A binder for this site on fructose-6-phosphate aldolase from a Bacteroidota bacterium has to satisfy several kinds of chemistry at once. Short strands and loops present hydrophobic side chains among charged ones, along with backbone groups that need hydrogen-bond partners once water is displaced. The binder here is an antibody Fv, with VH and VL each numbered sequentially. All structures and binding effects are computational predictions, and none is measured.

Target sequence: MYILKTKGTAKIPDYIQIRDDNFVLVNHFKANVSKQTLEKFNYIKNVNEFTEMMNNLEYGVLKKIE

Starting antibody: VH: QVQLQESGPGLVKPSETLSLTCTVSGGSVSSRGSYWGWIRQPPGKGLEWIGSILSSGFTFYNPSLKSRVTISVDTSKNQFSLKMNSMTAADTAVYYCARSTLQKKSSSTLVMDLAFHYWGQGTLVTVSS VL: QSALTQPPSVSGAPGQRVAISCTGSSALIGDVFYIHWYQQLPRTAPKLLIYGKSKRPSGVPDRFSGSQSGTSASLVITGLQPEDEADYFCQSFLLLSDEAVFGTGTKVTVL

Backbone model:
């Protein structure tokens, strides 16, 4: 799977996209999403590590994730 | 280098179906991270994206055209194709095939800019009764 | 239906600087990330001129430069030459719908 962060504006928040191995969009959510919401996603093994990765992502770059 | 060439009829009757093929050479239509697109340009007017197909066969279409458009890939011939139903005079245009691809940035990252780096010469399709 | 607006035309004398704007509509806010530019000479296919906001493909002269802030971009041509007389289009990819969108186009006239 791949993760992508998109840069928002003053009116639109930053978003996280999850794309499959064929680059097809699977999910998207606001980058300021709560840890409680992240715990509901079965592909996230460690919410704290995932949150740190999201915060450090470069905008517009697809990154491979496990 | 990758080269693209459109082929198909230059004249289509109203209400009939346009069928165009893009032949890819110097690269593979199955190339991972490639978006194979169709773009048209009515005479004297701007560019309109029709749709794209991924090497996996997944398709994306312009919402205003989606009901009439089918894009497909034939890996054995290294081609991708456009079918557009119910043609009208408003569909008279030069039709281009084009390639966009994800650019490798590192071993685990790709840049998602999706510019069309390669274009065919274009083929004029006239819809006339 | 184009969500990227360009001026219909710009003109300049040889050796001058021209700038072409590409402005995203409010509907594109948060969806447009990279804006690209194409040159289209008469009776030819578009040619990629600037991609990923400001990168030049091999063979494109450095008198062509691009910049972008948010959903707005600018193509600048310095040292304008007669062969730069062409149509210029911006383009972006809408990340939420996986759609390509082209700008309205700008004709550059060399006086």
């Amino acid at each position: 799977m791949y993760i992508l962060k998109t840069k928002g504006t003053a009116k639109i928040p930053d978003y996280i996209q999850i794309r499959d191995d064929n680059f097809v969009l699977v999910n998207h959510f606001k980058a300021n999403v709560s840890k409680q919401t992240l715990e509901k996603f079965n592909y996230i093994k460690n919410v704290n590590e995932f949150t740190e990765m999201m915060n450090n992502l470069e905008y517009g770059v697809l990154k491979k994730i496990e | 280098q990758v080269q693209l060439q459109e082929s198909g009829p230059g004249l289509v009757k109203p209400s009939e179906t346009l069928s165009l093929t893009c032949t890819v050479s110097g690269g593979s239509v199955s190339s991972r991270g490639s978006y194979w697109g169709w773009i048209r340009q009515p005479p004297g007017k701007g560019l309109e994206w029709i749709g794209s197909i991924l090497s996996s066969g997944f398709t994306f279409y312009n919402p205003s055209l989606k009901s009439r458009v089918t894009i497909s890939v034939d890996t054995s011939k290294n081609q991708f194709s456009l079918k557009m139903n119910s043609m009208t005079a408003a569909d008279t245009a030069v039709y281009y095939c084009a390639r966009s691809t994800l650019q490798k940035k590192s071993s685990s990252t790709l840049v998602m800019d999706l510019a069309f780096h390669y274009w065919g010469q274009g083929t004029l399709v006239t819809v006339s009764s | 239906q184009s969500a990227l607006t360009q001026p219909p035309s710009v003109s300049g004398a040889p050796g001058q600087r021209v700038a072409i704007s590409c402005t995203g509509s409010s509907a594109l806010i948060g969806d447009v990330f990279y804006i690209h530019w194409y040159q289209q000479l008469p009776r030819t296919a578009p040619k990629l001129l600037i991609y990923g906001k400001s990168k030049r493909p091999s063979g494109v002269p450095d008198r062509f430069s691009g910049s972008q802030s948010g959903t707005s971009a600018s193509l600048v041509i310095t040292g304008l030459q007669p062969e730069d007389e062409a149509d210029y289009f911006c383009q972006s990819f809408l990340l939420l719908s996986d759609e390509a969108v082209f700008g309205t186009g700008t004709k550059v006239t060399v006086l």

In the starting model, the third VH loop hydrogen-bonds to the backbone of target Gly60, Leu62 and Lys64. VH side chains gather around target Phe23, while VL reaches target Ile12, Arg19 and Tyr59. Each mutant is compared with the parent sequence, meaning the best design up to that point.

With VH Tyr35Leu/Met112Gln, predicted binding is much weaker. In the parent, VH Met112 rests against target Arg19 and Leu62 and makes the backbone bond to Gly60, while VH Tyr35 only grazes target Arg19 and Phe23. The mutant cannot be placed reliably, so its contacts are unknown. A polar amide may suit the methionine's site poorly, or losing the tyrosine may unsettle the antibody's loops.

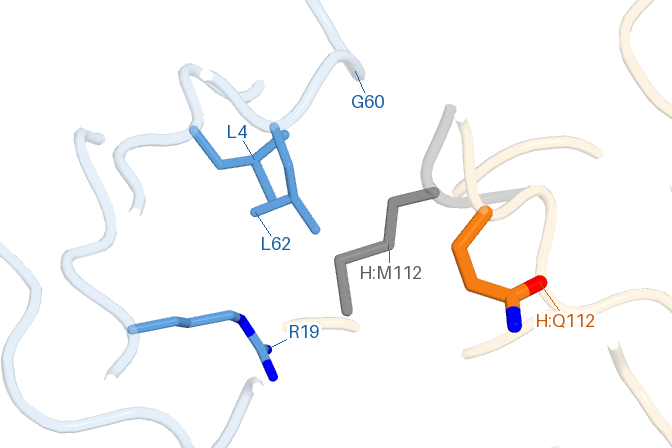
VH Met112Gln, overlaid on the parent's pose near target Leu4, Arg19, Gly60 and Leu62, with the old side chain gray, the new one orange and target residues blue. Here and below, any dashes link polar atoms that lie close in one sampled model; the text counts only contacts that most of the models share.

VH Gly33Asp/Leu102Phe is disfavored by the calculation. VH Phe102 touches target Phe23 and Leu62 as the leucine did, and VH Asp33, like the glycine, hardly reaches Phe23. Nearby, however, VH Arg32 loses its hydrogen bond to target Tyr2 and its packing on Phe23. The larger ring or the new charge may disturb this cluster.

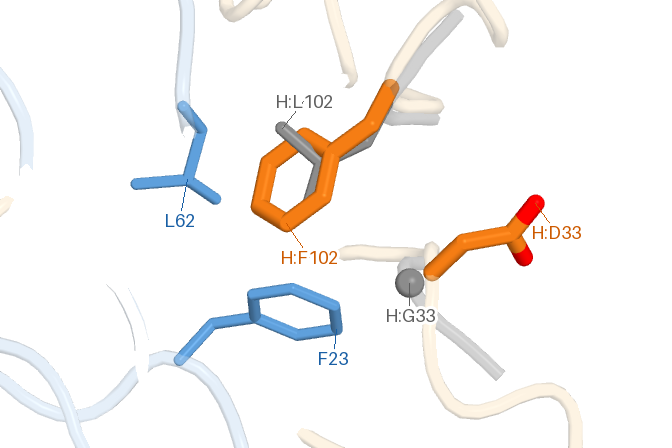
VH Leu102Phe and Gly33Asp with target Phe23 and Leu62.

For VH Phe58Thr/Ser108Asp, predicted binding is improved. VH Asp108 keeps the serine's backbone bond to target Lys64 and adds a salt bridge to Lys63. VH Thr58 still contacts target Val24 despite its smaller size, and VH Met112 gains target Leu4. A carboxylate beside two lysines is a plausible source of the gain, although the mutations are not tested separately. Both enter the parent sequence.

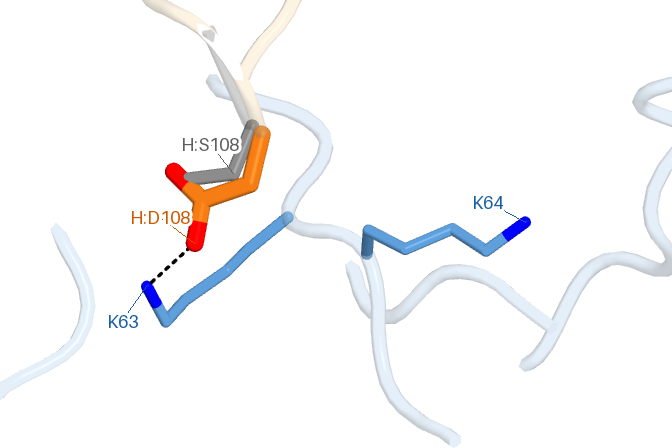
VH Ser108Asp with target Lys63 and Lys64.

VH Met112Phe/VL Glu99Ala leaves predicted binding essentially unchanged. VH Phe112 preserves the methionine's packing on target Leu4 and Leu62 and its backbone bond to Gly60, and also touches Arg19. VL position 99 has no persistent target contact with either side chain. The site around VH 112 apparently has room for a ring, but the parent is retained.

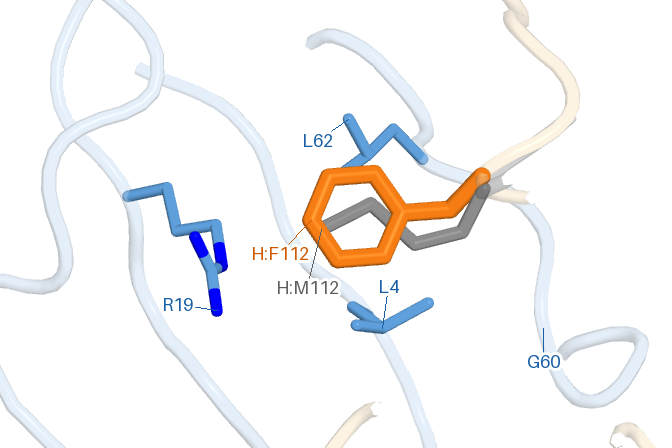
VH Met112Phe among target Leu4, Arg19, Gly60 and Leu62.

Predicted binding is reduced for VH Arg32Ile/Leu110Val. VH Ile32 still meets target Phe23 but cannot replace the arginine's hydrogen bonds to Tyr2 and the Asp21 backbone. Removing a positive charge near target Lys64 does not appear to compensate. The shorter VH Val110 keeps its backbone bond to target Leu62 but no longer reaches Tyr2 or Phe23. VH Leu102 also loses target Leu62, and VH Met112 loses Leu4, suggesting a wider loosening.

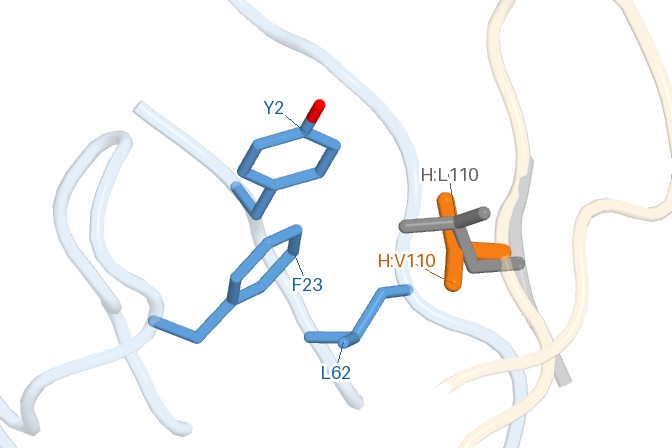
VH Leu110Val with target Tyr2, Phe23 and Leu62.

The calculation disfavors VH Met112Phe/VL Phe33Ser. VH Phe112 makes the same contacts as before, but VL Ser33 gives up the ring's packing on target Tyr59 and Gly60. VL Tyr34 picks up contacts with both, and VL Leu95 gains target Thr6, without offsetting the loss. Since VH Phe112 was tolerated earlier, the short serine is the likelier cause.

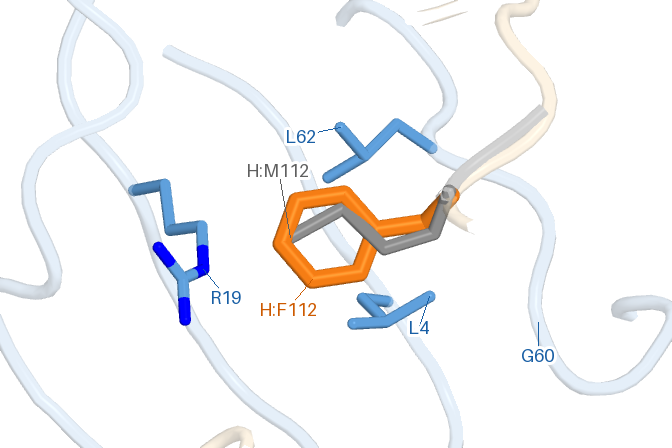
VH Met112Phe beside target Leu4, Arg19, Gly60 and Leu62.

VH Ser56Glu/VL Asp98Leu gives much weaker predicted binding. VH Glu56 contacts target Asn22 as the serine did. VL Leu98 lies against target Arg19 but cannot form the aspartate's salt bridge, which may leave that charge poorly compensated. Some contacts appear elsewhere, including VH Leu54 on target Phe23, while VH Arg32 loses its hold on Tyr2 and Phe23.

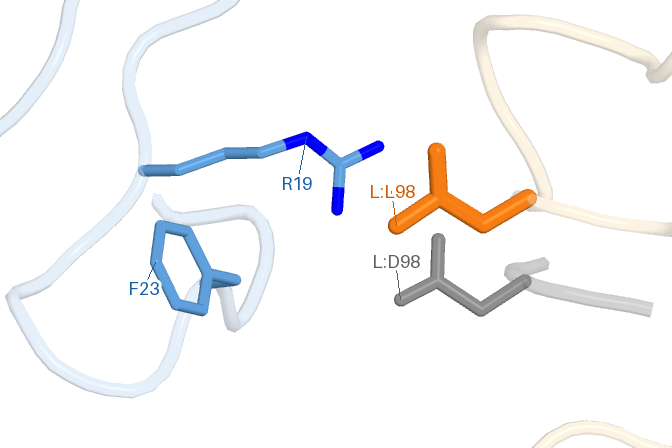
VL Asp98Leu with target Arg19 and Phe23.

VH Asp108Gly/VL Phe93Val is strongly disfavored by the calculation. VH Gly108 retains neither the salt bridge to target Lys63 nor the backbone bond to Lys64. Its neighbors slip too, with VH Lys105 leaving target Val61 and VH Thr109 leaving Lys63. Glycine's flexibility may let this loop fray. VL position 93 has no lasting target contact before or after, though it could support the antibody's own structure.

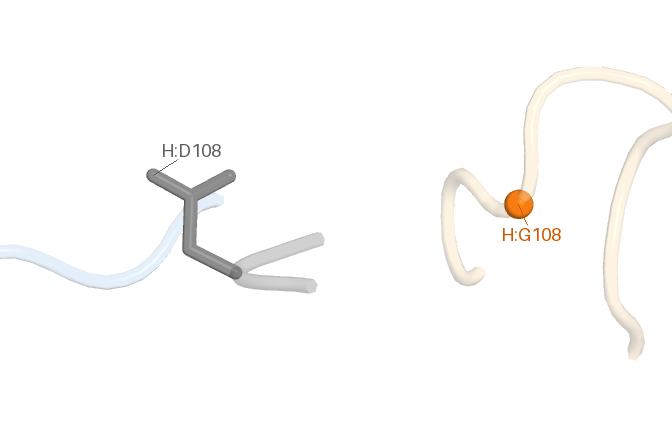
VH Asp108Gly, with the parent overlaid on the mutant's pose and no target residue near enough to be drawn.

For VH Leu102Asn/Asp108Gly, predicted binding is greatly reduced. No dependable pose emerges, so only the parent's contacts offer guidance. VH Leu102 covers target Phe23 and Leu62, a greasy surface with little to offer an asparagine amide, and VH Asp108 pairs with target Lys63. The two losses may compound each other.

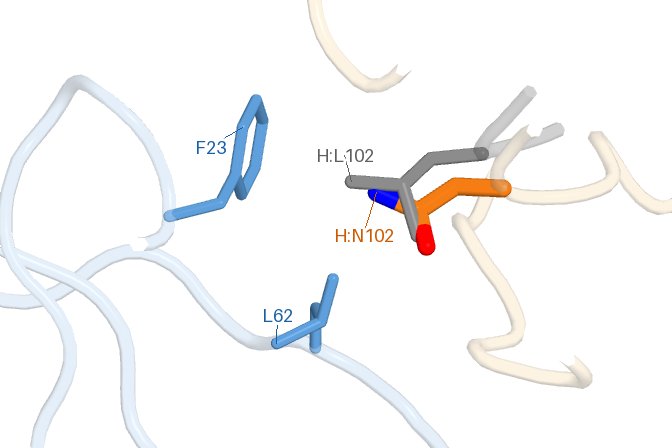
VH Leu102Asn with target Phe23 and Leu62.

With VH Thr109Val/VL Asp98Glu, predicted binding is weaker. Both changes are conservative: VH Val109 still packs against target Val61 and Lys63, and VL Glu98 still pairs with target Arg19. Yet VH Asp108 loses its salt bridge to target Lys63, VH Lys105 loses Val61, and VH Leu110 loses Tyr2. The missing hydroxyl or the longer acid may shift the fit, so a mutation's neighbors deserve inspection too.

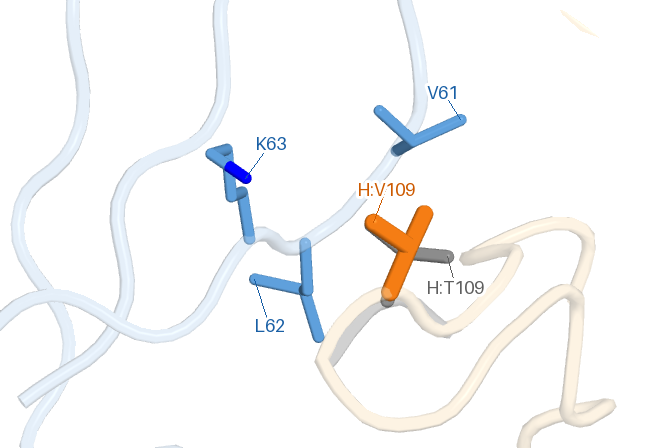
VH Thr109Val with target Val61, Leu62 and Lys63.

VL Phe33Glu/Glu99Ala is favored by the calculation. VL Glu33 keeps the packing on target Tyr59 and Gly60 that serine lost, suggesting that reach matters more here than aromaticity. VL Tyr34 gains target Gly60, and VL Ala99 stays out of steady contact. Target Lys7 is near the new carboxylate, but no salt bridge is seen, and the contacts do not fully explain the gain. Both mutations are carried forward.

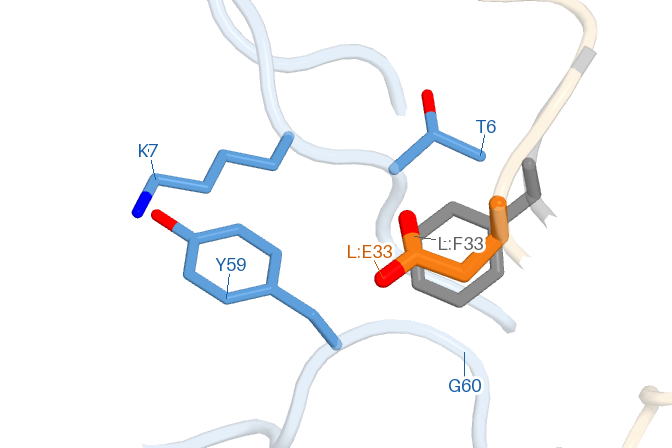
VL Phe33Glu with target Thr6, Lys7, Tyr59 and Gly60.

Predicted binding is stronger with VH Gly33Tyr/VL Gly30Ala. Both glycines scarcely touched the target, whereas VH Tyr33 packs against target Phe23 and VL Ala30 against target Ile12, a contact that VL Ile29 gives up. VH Leu110 adds packing on target Leu62 and VL Tyr34 bonds to the Tyr59 backbone, while VL Glu33 loses Gly60 and VL Leu95 loses Leu4. Filling gaps beside hydrophobic residues probably outweighs the losses. This mutant becomes the parent sequence.

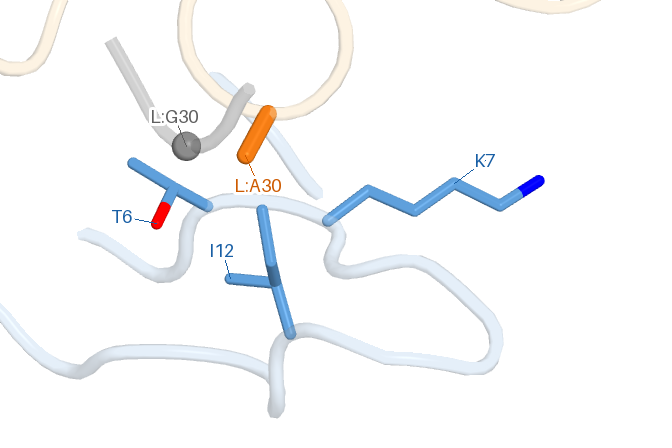
VL Gly30Ala with target Thr6, Lys7 and Ile12.

The calculation strongly disfavors VH Asp108Leu/VL Tyr34Asp. VH Leu108 keeps the backbone bond to target Lys64 and packs against that residue, but the salt bridge to Lys63 is gone. VL Asp34 loses the tyrosine's hydrogen bond to the target Tyr59 backbone and its packing on Gly60, and VL Glu33 also leaves Tyr59. Both chains lose an anchor, so neither mutation can be blamed alone.

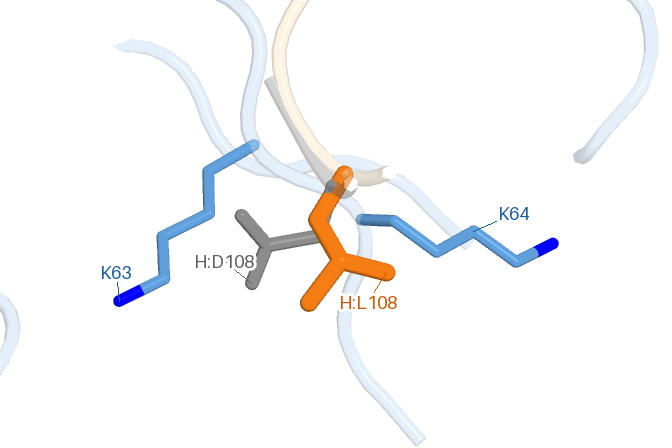
VH Asp108Leu with target Lys63 and Lys64.

VL Leu95Phe/Asp98Leu reduces predicted binding. VL Phe95 keeps the leucine's contact with target Thr6 and its backbone-mediated bonds to Gln17 and Arg19, and extends to Leu4 and Gly60. VL Leu98 again trades the salt bridge to target Arg19 for packing, and VH Arg32 loses target Tyr2, Asp21 and Phe23. The added contacts seem a poor exchange for these polar interactions.

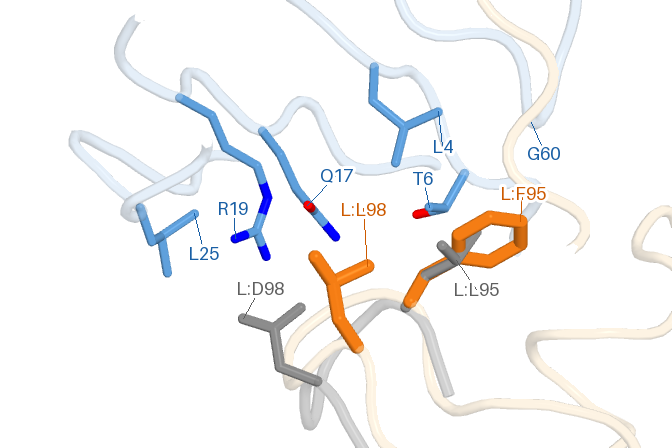
VL Leu95Phe and Asp98Leu with target Leu4, Thr6, Gln17, Arg19, Leu25 and Gly60.

For VH Leu102His/VL Ala30Asp, predicted binding is weaker. VH His102 still touches target Phe23 and Leu62, but VH Arg32 loses Tyr2 and Phe23, as it did in the mutant with phenylalanine at VH 102. VH Ser56 also leaves target Asn22. VL Asp30 only brushes target Ile12, where alanine packed. Both hydrophobic spots may prefer their aliphatic partners.

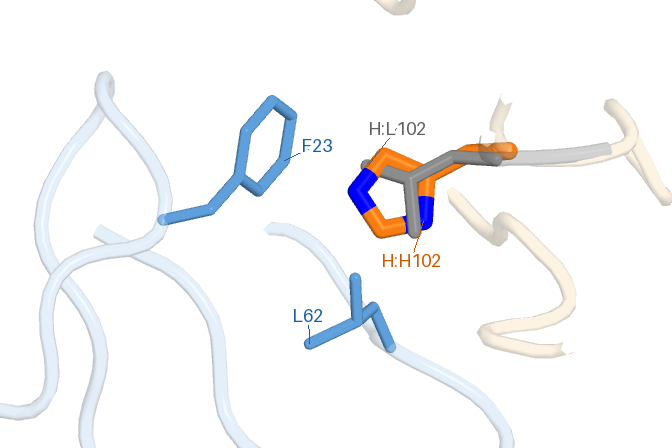
VH Leu102His with target Phe23 and Leu62.

The best design overall carries VH Gly33Tyr/Phe58Thr/Ser108Asp and VL Gly30Ala/Phe33Glu/Glu99Ala. Its predicted binding is much stronger than that of the starting antibody, and its interface is modelled with confidence.

Final antibody: VH: QVQLQESGPGLVKPSETLSLTCTVSGGSVSSRYSYWGWIRQPPGKGLEWIGSILSSGTTFYNPSLKSRVTISVDTSKNQFSLKMNSMTAADTAVYYCARSTLQKKSSDTLVMDLAFHYWGQGTLVTVSS VL: QSALTQPPSVSGAPGQRVAISCTGSSALIADVEYIHWYQQLPRTAPKLLIYGKSKRPSGVPDRFSGSQSGTSASLVITGLQPEDEADYFCQSFLLLSDAAVFGTGTKVTVL

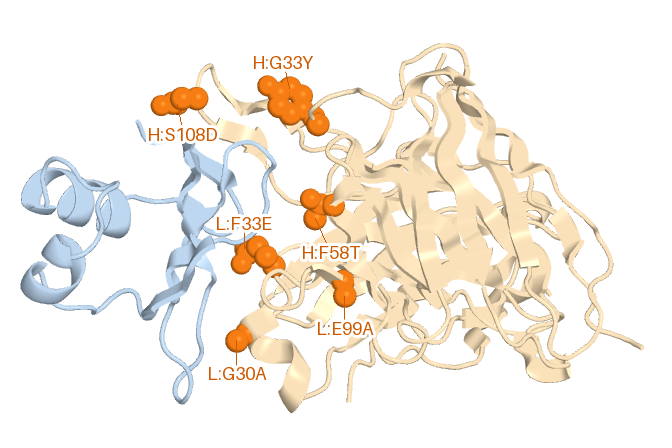
The final complex, with the target pale blue, the antibody pale orange and side chains that differ from the start shown as orange spheres.

Because every mutant changes two residues, preferences at single positions remain inferences. The predictions favor hydrophobic cover over target Phe23 and Leu62, supplied by VH Tyr33, Leu102 and Leu110, with methionine or phenylalanine at VH 112 toward target Leu4. They also favor keeping the backbone bonds to target Gly60, Leu62 and Lys64. Around this core, the preferred polar partners are VH Arg32 for target Tyr2 and Asp21, VH Asp108 for target Lys63, and VL Asp98 for target Arg19. On the VL side, they favor a small nonpolar residue at 30 against target Ile12, a side chain at 33 long enough to reach target Tyr59, and tyrosine at 34.

The changes to avoid, by these predictions, are replacing either salt-bridging aspartate with leucine, putting glycine at VH 108, placing rings or polar groups at VH 102, shortening the side chains that reach target Phe23 or Tyr59, and anything that dislodges VH Arg32.